# Mutating an antibody Fv against transcription factor WhiB

The target is transcription factor WhiB from Streptosporangiaceae: MTYRSTHSNGHPAFLSAEQVRSRLGGATSLPECVYDPELHTGPRRTIESAEQRAAREQVAREVCADCALRRRCGRYALSVRPSSGVWAGRTAAEIGETTSRVESLEVA

The starting Fv, with each chain numbered sequentially: VH: QVQLVQSGAEVKKPGASVKVSCKASGYNFAEYEINWVRQAPGQGLEWMGDINPIIVDTYYDKKFQGRVTMTRDTSISTAYMELSRLRSDDTAVYYCARSDSYGDDYGGMDVWGQGTTVTVSS VL: DIQMTQSPSFLSASVGDRVTITCRASQGISNHLAWYQQKPEKAPKRLIYAASSLSSGVPSRFSGSGSGTEFTLTISSLQPEDFATYYCQQDLLYPDTFGQGTKLEIK

The predicted pose of the binder on its target:
């Protein structure tokens, strides 16, 4: 069985310092999620109940709320359009909803 | 004509709250964040926080957390900043200013409101 | 928080002079720096964004340079209407922060 993170190489928790600089607007500090990646992306090889996932995601949101890179991470997440994880205090589902809402509000 | 127009001057007593409005026109309100910046008499600029008008995502400077609330009404393209438990050192001019939410060329605050003077005195 | 330190805090110069104002960030901010001009009792006006890009409608005598931690605003030939206070601001990391300002007085 091949283990590829559902967030693959995209989530800020797994970016190198160089990738943080290039993808998050030149930042030289690391995002808060690097200190507990599985909090934001889910436990590896573990099945979560819906309640366990909601609890974990709520803690991840609180960590992102204090992250100095949240603005840059938010822009990055909108461009990546992730399928999973908590990015800039939002779940992938919420990011997808935000992208759709913005597209529906654009008027020629 | 891109424009931000703020509500009028306010005089408040210590302990009260103030709510300043910022009406946007001439652009797509969803494409820009609204920042709030204040300036006490004779002092520099102090960033208070911002709001993304679509998802109501806010960030407040720690100095104001617990006292500031930033909101918006997209139906009238208006942002609001409310500051509670006012003190005399909250006397300042309060500005709203937009910044680009989605472009690679994000570069600070390109359009500012005219400012709202809030005076807090007994 | 990123501290932004401007120098000088006060500057007096003559019409026609070349003026340089500097801004130092306490940590690297790449090019995420803007410069503002503020005249008395007026809102700030953005002059420069992304460290060196000139805002629309700003006279070409204004220019910005720098990257990382050290930035400069230059006025190549000072005009009487350039009497103002100038601020730098970083917007890479929350919270956004301003320099303390540079008051430019025309002799």
């Amino acid at each position: 069985m091949t283990y590829r993170s559902t967030h693959s190489n995209g989530h800020p928790a797994f970016l190198s310092a160089e990738q943080v600089r290039s993808r998050l607007g030149g930042a030289t500090s690391l995002p808060e999620c690097v200190y507990d990646p599985e909090l934001h992306t889910g436990p590896r090889r573990t099945i979560e109940s819906a309640e366990q996932r909601a609890a974990r995601e709520q803690v991840a949101r609180e960590v992102c709320a204090d992250c100095a890179l949240r603005r840059r991470c938010g822009r990055y997440a909108l461009s990546v359009r992730p399928s999973s994880g908590v990015w800039a205090g939002r779940t992938a589902a919420e990011i997808g909803e935000t992208t759709s809402r913005v597209e529906s509000l654009e008027v020629a | 004509q891109v424009q931000l127009v703020q509500s009028g001057a306010e005089v408040k007593k210590p302990g009260a709250s103030v709510k300043v409005s910022c009406k946007a026109s001439g652009y797509n309100f969803a494409e820009y964040e609204i920042n709030w910046v204040r300036q006490a008499p004779g002092q520099g600029l102090e960033w208070m926080g911002d709001i993304n008008p679509i998802i109501v995502d806010t960030y407040y400077d720690k100095k104001f957390q617990g006292r500031v609330t930033m909101t918006r009404d997209t139906s009238i393209s208006t942002a609001y900043m409310e500051l509670s438990r006012l003190r005399s050192d909250d006397t300042a001019v309060y500005y709203c200013a937009r910044s680009d939410s989605y472009g690679d060329d994000y570069g600070g605050m390109d359009v500012w409101g005219q400012g709202t003077t809030v005076t807090v005195s007994s | 928080d990123i501290q932004m330190t401007q120098s000088p805090s006060f500057l007096s110069a003559s019409v026609g002079d070349r003026v340089t104002i500097t801004c130092r960030a306490s940590q690297g901010i790449s090019n995420h720096l803007a410069w503002y001009q503020q005249k008395p009792e007026k809102a700030p006006k953005r002059l420069i964004y992304a460290a060196s890009s000139l805002s629309s409608g700003v006279p070409s005598r204004f220019s910005g340079s720098g990257s990382g931690t050290e930035f400069t605003l230059t006025i190549s030939s000072l005009q009487p209407e350039d009497f103002a206070t100038y601020y730098c601001q970083q917007d890479l990391l929350y919270p956004d922060t301003f320099g303390q300002g540079t008051k430019l007085e025309i002799k």

All structures and binding effects described here are inferred by computation, not observed in experiments.

## Round 1: VH Ile54Ala

VH Ile54, in CDR-H2, rests against target Arg101 and Val102. Trimming it to alanine is predicted to be harmless but no improvement, so the starting design remains the baseline.

Alanine only grazes target Thr98, Arg101 and Val102, while VH Gly26 and Tyr27 gain backbone hydrogen bonds to target Ala108. Either the isoleucine contributes little, or the new bonds offset its loss.

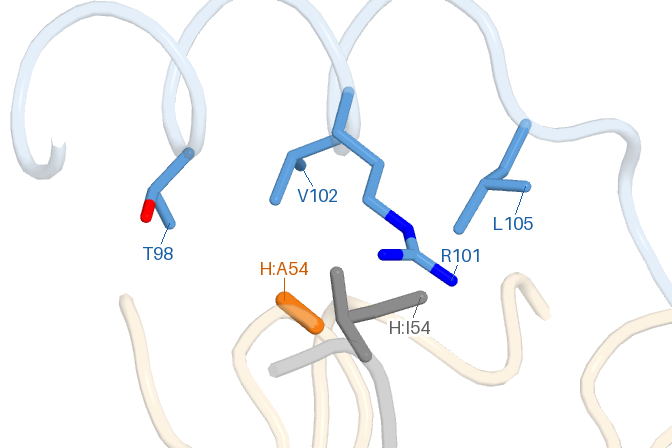
VH Ile54Ala beside target Thr98, Arg101, Val102 and Leu105, with the old side chain in gray, the new one in orange and target residues in blue. Only one of the repeated predictions is pictured each time, with dashes for its possible hydrogen bonds; the text goes by what most predictions agree on, which may be fewer bonds.

## Round 2: VL Tyr94Gln

VL Tyr94, in CDR-L3, lies against target Ala68, Arg70 and Arg71, and its backbone hydrogen-bonds to that of Ala68. With glutamine here, the design ranks worse, and tyrosine stays.

The variant cannot be placed reliably on the target, so its contacts are unknown. A flexible amide is probably a poor substitute for a flat ring lying along arginine side chains.

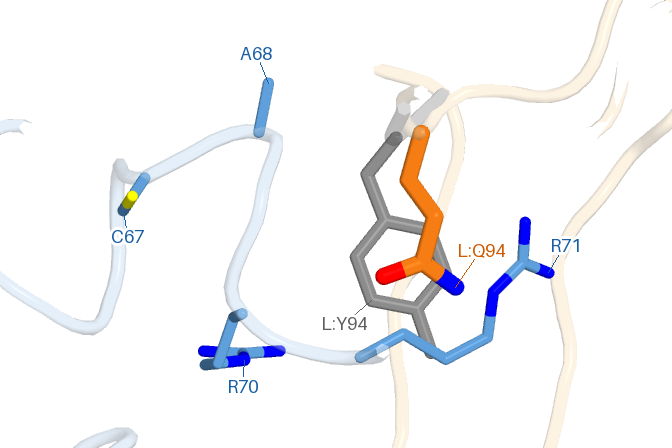
VL Tyr94Gln with target Cys67, Ala68, Arg70 and Arg71.

## Round 3: VH Glu31Leu

VH Glu31, in CDR-H1, has no consistent partner on the target. Replacing it with leucine is predicted to be helpful, and the variant becomes the baseline.

Leucine settles against target Val102 and Leu105, although the salt bridge from VH Asp57 to target Arg70 is lost. The likely benefit is that a nonpolar side chain covers a hydrophobic patch of helix that offers a carboxylate little.

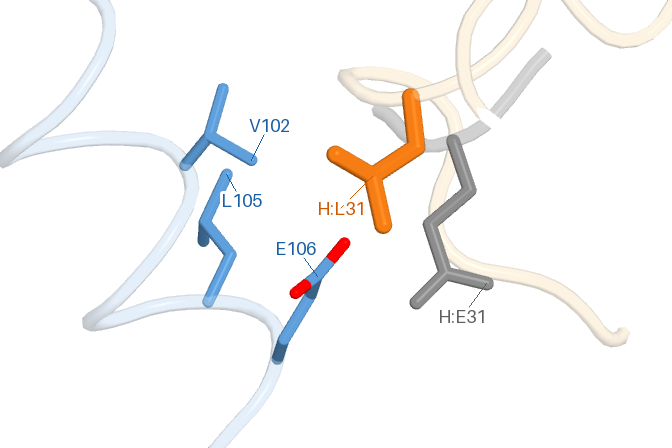
VH Glu31Leu with target Val102, Leu105 and Glu106.

## Round 4: VL His32Tyr

VL His32, in CDR-L1, touches target Gly25 and Arg72, hydrogen-bonding to the glycine's backbone and to the arginine. A tyrosine in its place is expected to hurt and is not kept.

Tyrosine still touches both residues but makes neither hydrogen bond. The compact imidazole appears to put polar atoms where the longer phenol cannot.

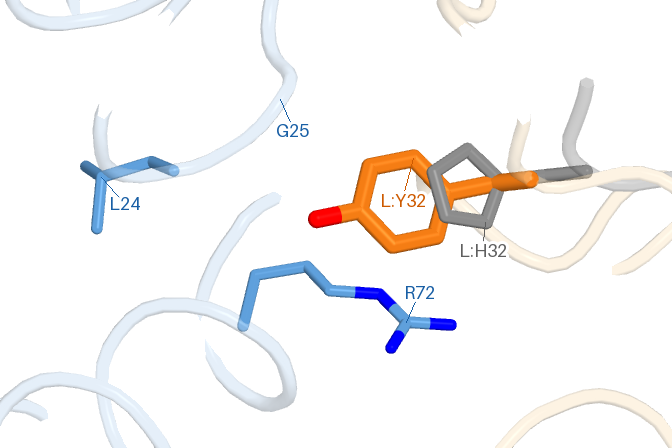
VL His32Tyr with target Leu24, Gly25 and Arg72.

## Round 5: VL Leu92Phe

In the baseline, VL Leu92 of CDR-L3 only brushes the target loop from Leu24 to Ala27, along with Ala68 and Arg72. The predicted effect of phenylalanine is strongly negative, so leucine remains.

No dependable model of the complex emerges. One possibility is that the rigid ring is too bulky for the space beside this loop.

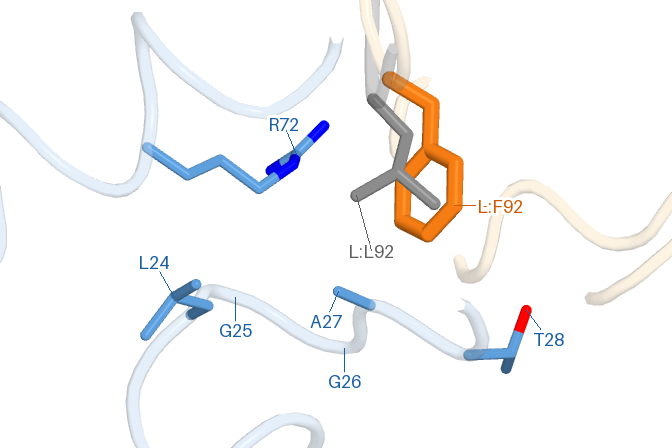
VL Leu92Phe with target Leu24 through Thr28 and Arg72.

## Round 6: VL Tyr94Trp

VL Tyr94 still contacts target Ala68, Arg70 and Arg71 and keeps its backbone bond to Ala68. Enlarging it to tryptophan brings a large predicted loss, and the mutation is dropped.

The binding geometry becomes uncertain. Since glutamine also ranks worse, the site seems to favor the particular size and shape of tyrosine, and aromatic character alone is not enough.

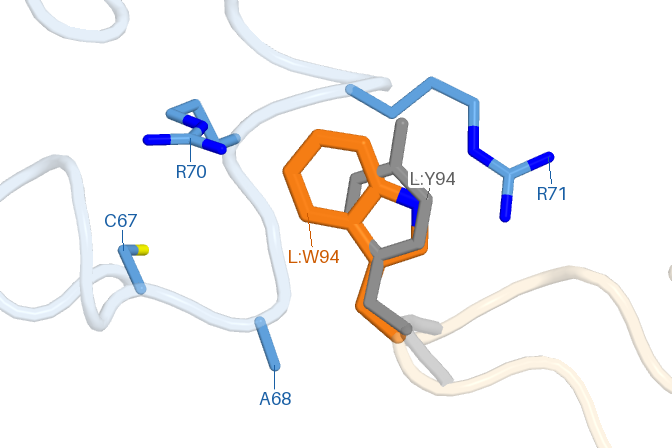
VL Tyr94Trp with target Cys67, Ala68, Arg70 and Arg71.

## Round 7: VH Ile55Gly

VH Ile55, in CDR-H2, sits against target Gly74 and Arg90, with a hydrogen bond from its backbone to Arg90. The mutation to glycine is predicted to be harmful, leaving the baseline unchanged.

Glycine makes only faint contact with target Arg90 and Arg101. Elsewhere, VH Leu31 trades target Val102 for Glu106, and VH Asp57 regains its salt bridge to target Arg70. Removing the side chain probably costs packing and loosens the backbone that held the hydrogen bond.

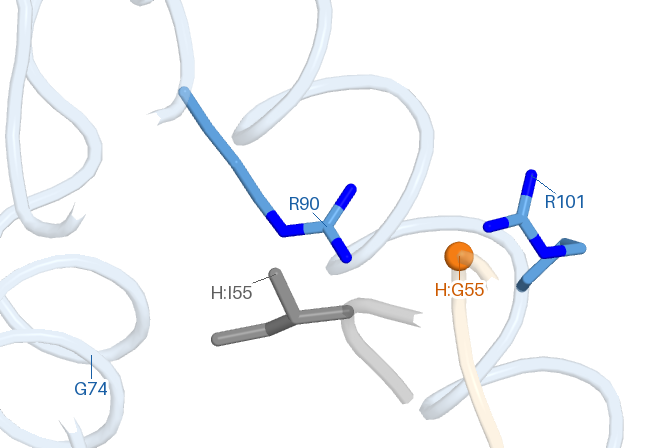
VH Ile55Gly with target Gly74, Arg90 and Arg101.

## Round 8: VH Tyr106Asp

VH Tyr106, in CDR-H3, lightly touches target Arg72 and Arg75. With aspartate, the design ranks about the same, and the baseline stands.

Aspartate finds no steady partner, and VH Leu31 loses contact with target Val102. Placing a negative charge near arginines does not guarantee a salt bridge, and this side chain may simply be too short to reach them.

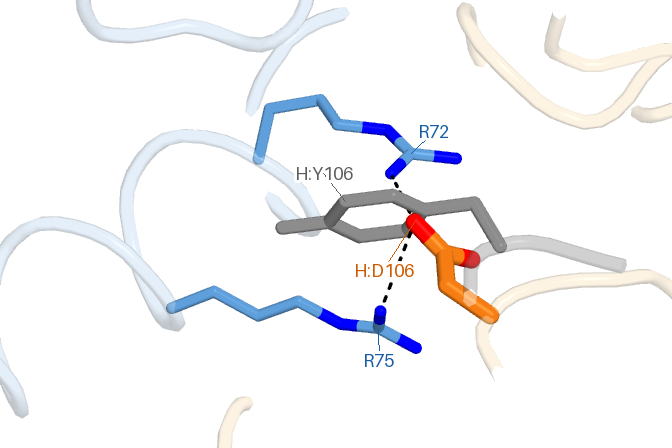
VH Tyr106Asp with target Arg72 and Arg75.

## Round 9: VH Ile54Tyr

VH Ile54 now leans on target Thr98 and Val102. The tyrosine variant ranks far worse and is set aside.

Tyrosine hydrogen-bonds to target Arg101 and contacts both it and Leu105, and VH Asp57 again pairs with target Arg70. However, VH Leu31 loses target Val102, and VH Ile55 loses target Gly74. The large ring may make its own contacts at the expense of its neighbors' fit.

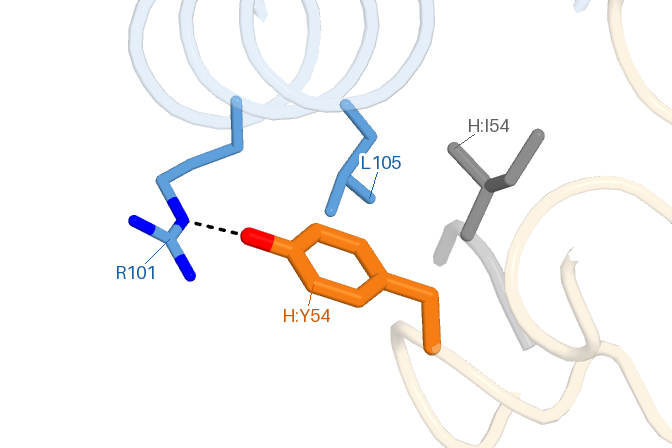
VH Ile54Tyr with target Arg101 and Leu105, the old binder superimposed on the new pose.

## Round 10: VL Leu92Gly

VL Leu92 makes glancing contacts with target Leu24 through Ala27, Ala68 and Arg72. Reducing it to glycine is expected to hurt badly, and leucine is retained.

The modelled complex is too uncertain to read. With both phenylalanine and glycine strongly disfavored, leucine may fill a confined space or support the shape of CDR-L3. Its light contacts alone do not explain such sensitivity.

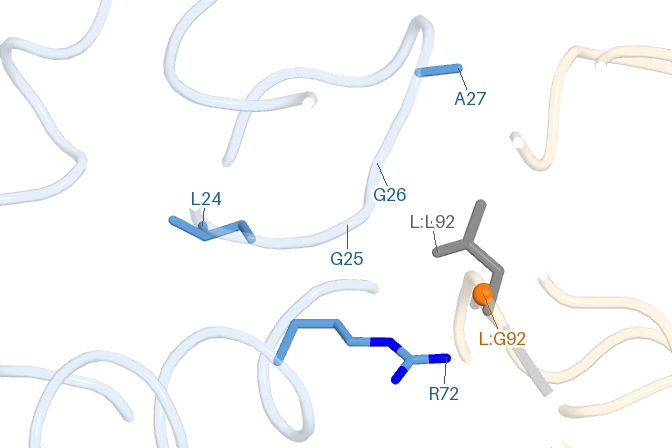
VL Leu92Gly with target Leu24 through Ala27 and Arg72.

## Round 11: VL Asp96Ser

VL Asp96, in CDR-L3, forms a salt bridge with target Arg71. Serine is predicted to be very harmful here and is not carried forward.

The variant has no trustworthy placement on the target. Serine is shorter and uncharged, so it plausibly leaves the arginine's charge poorly compensated within the interface.

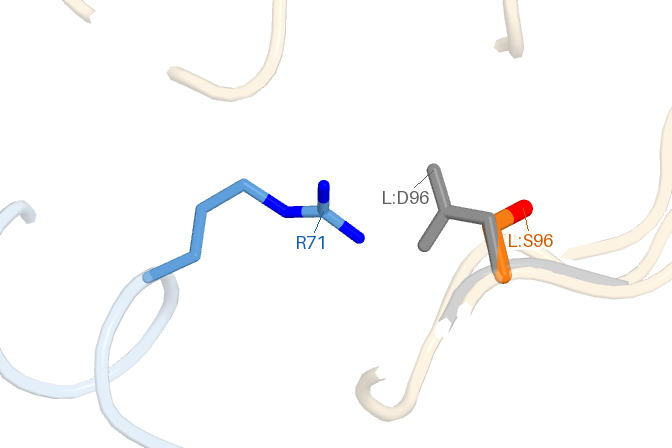
VL Asp96Ser with target Arg71, the variant superimposed on the earlier design's pose.

## Round 12: VL Leu93Tyr

VL Leu93, in CDR-L3, contacts target Ala68 and Leu69. Changing it to tyrosine gives a predicted gain, and the mutation joins VH Glu31Leu in the baseline.

Tyrosine keeps those contacts, extends to target Ala27 and Ser29, and hydrogen-bonds to the backbone of Thr28 and Ser29. Its ring seems to preserve the nonpolar fit while its hydroxyl engages a second target loop.

The other chain adjusts too. VH Leu31 reaches target Glu106, VH Ile54 moves from target Val102 to Arg101, VH Asp57 recovers its bridge to target Arg70, and VH Ile55 leaves target Gly74.

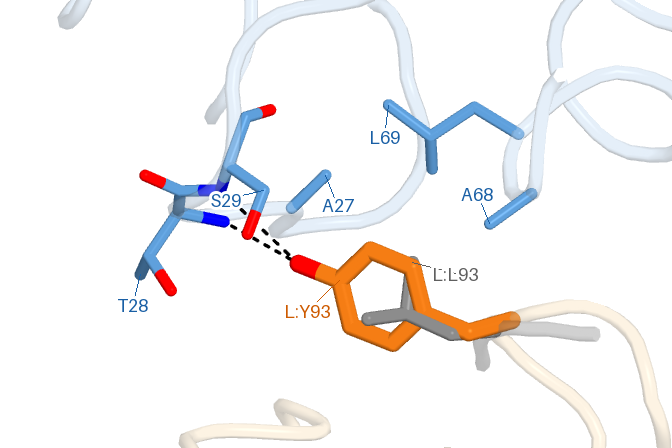
VL Leu93Tyr with target Ala27, Thr28, Ser29, Ala68 and Leu69.

## Round 13: VH Leu31Trp

VH Leu31 now lies across target Val102, Leu105 and Glu106. Tryptophan has a negative predicted effect, so the baseline keeps leucine.

Of those partners, tryptophan retains only Glu106. VH Ala30 picks up target Leu105 and VH Tyr106 picks up target Arg72, while VH Tyr102 loses target Thr98. The broad indole probably fits the hydrophobic patch less closely than leucine does.

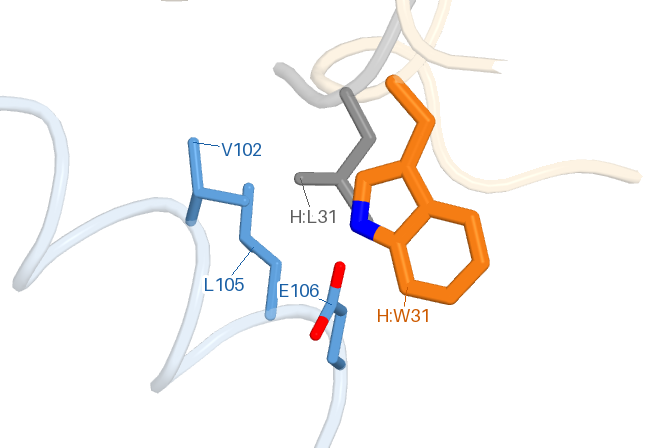
VH Leu31Trp with target Val102, Leu105 and Glu106.

## Round 14: VH Ile54Leu

In the current baseline, VH Ile54 rests on target Arg101. With its isomer leucine, the design ranks better and becomes the new baseline.

Leucine stays against Arg101 and adds a hydrogen bond to it from its own backbone. VH Tyr106 gains contact with target Arg72, while VH Leu31 loses target Glu106 and VH Glu33 loses its salt bridge to target Arg71. Moving the branch point away from the backbone may let the main chain approach Arg101 without the bulk that tyrosine brings.

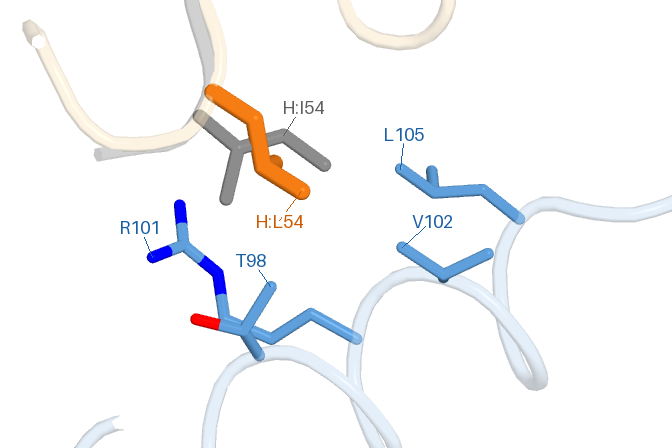
VH Ile54Leu with target Thr98, Arg101, Val102 and Leu105.

## Round 15: VH Ala30Leu

VH Ala30, in CDR-H1, just reaches target Leu105. The predicted effect of leucine is neutral, and alanine stays.

Leucine makes fuller contact with Leu105, but VH Asp57 loses a salt bridge to target Arg90 and VH Tyr106 parts from target Arg72. These changes may cancel out.

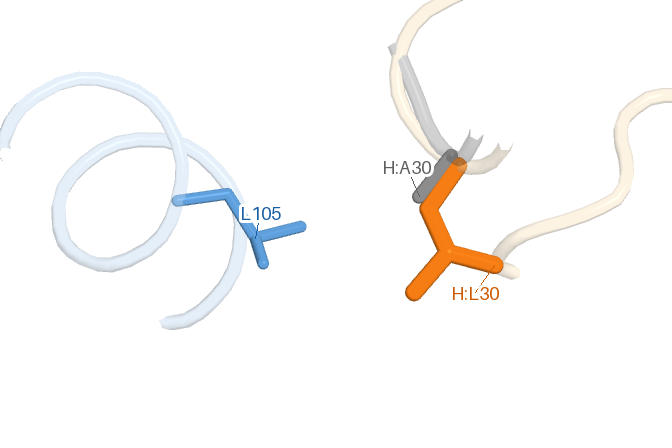
VH Ala30Leu with target Leu105.

## Round 16: VH Gly103Lys

VH Gly103, in CDR-H3, hydrogen-bonds through its backbone to target Arg75. Lysine is expected neither to help nor to hurt, and it is not adopted.

The hydrogen bond disappears and lysine only skims Arg75, while VH Glu33 regains its salt bridge to target Arg71. The flexible side chain can perhaps keep its charge away from Arg75, with the restored bridge making up for the lost bond.

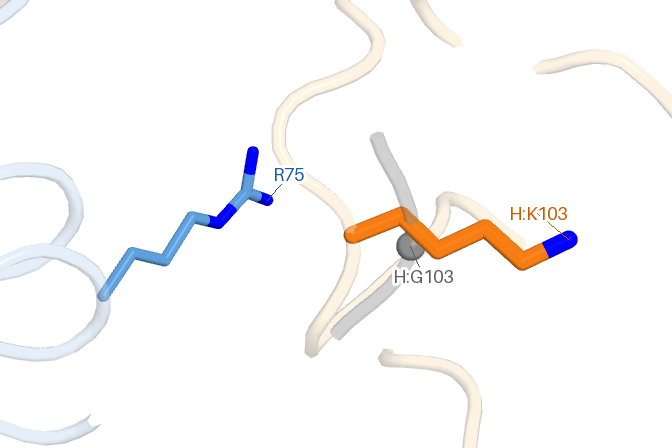
VH Gly103Lys with target Arg75.

## The final design: VH Glu31Leu/Ile54Leu with VL Leu93Tyr

The best design is the baseline from round 14, which ranks far better than the start and has a confidently predicted interface: VH: QVQLVQSGAEVKKPGASVKVSCKASGYNFALYEINWVRQAPGQGLEWMGDINPLIVDTYYDKKFQGRVTMTRDTSISTAYMELSRLRSDDTAVYYCARSDSYGDDYGGMDVWGQGTTVTVSS VL: DIQMTQSPSFLSASVGDRVTITCRASQGISNHLAWYQQKPEKAPKRLIYAASSLSSGVPSRFSGSGSGTEFTLTISSLQPEDFATYYCQQDLYYPDTFGQGTKLEIK

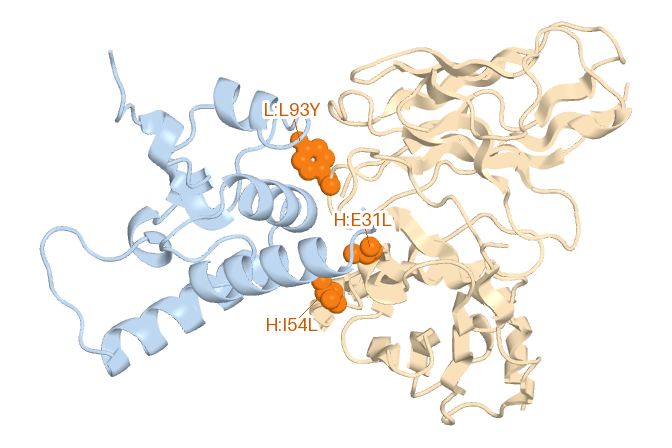
The whole final complex, with the target in pale blue, the binder in pale orange and the side chains that differ from the start as orange spheres.

## What this target wants from a binder

The predictions favor acidic side chains placed to pair with the target's arginines. VL Asp96 and VH Asp50 meet target Arg71, VL Asp91 meets target Arg72, and VH Asp57 meets target Arg70 and Arg90. Only VL Asp96 is tested by mutation, and serine there is a large predicted loss. An unpaired aspartate at VH 106 adds nothing.

Around the target's loops, the predictions favor closely fitted VL side chains: leucine at 92, tyrosine at 94, a hydrogen-bonding histidine at 32, and a tyrosine at 93 that reaches the target backbone. Near target Arg90 and the helix from Thr98 to Leu105, they favor medium-sized aliphatic residues in VH, namely leucine at 31 and 54 and isoleucine at 55. VH 30, 103 and 106 each tolerate the one substitution tried.

The predictions argue against bulkier aromatics at VH 31 and 54 or VL 32, 92 and 94, against glycine at VH 55 or VL 92, and against glutamine at VL 94. The one added ring they favor, at VL 93, keeps the old residue's contacts and finds hydrogen-bond partners as well.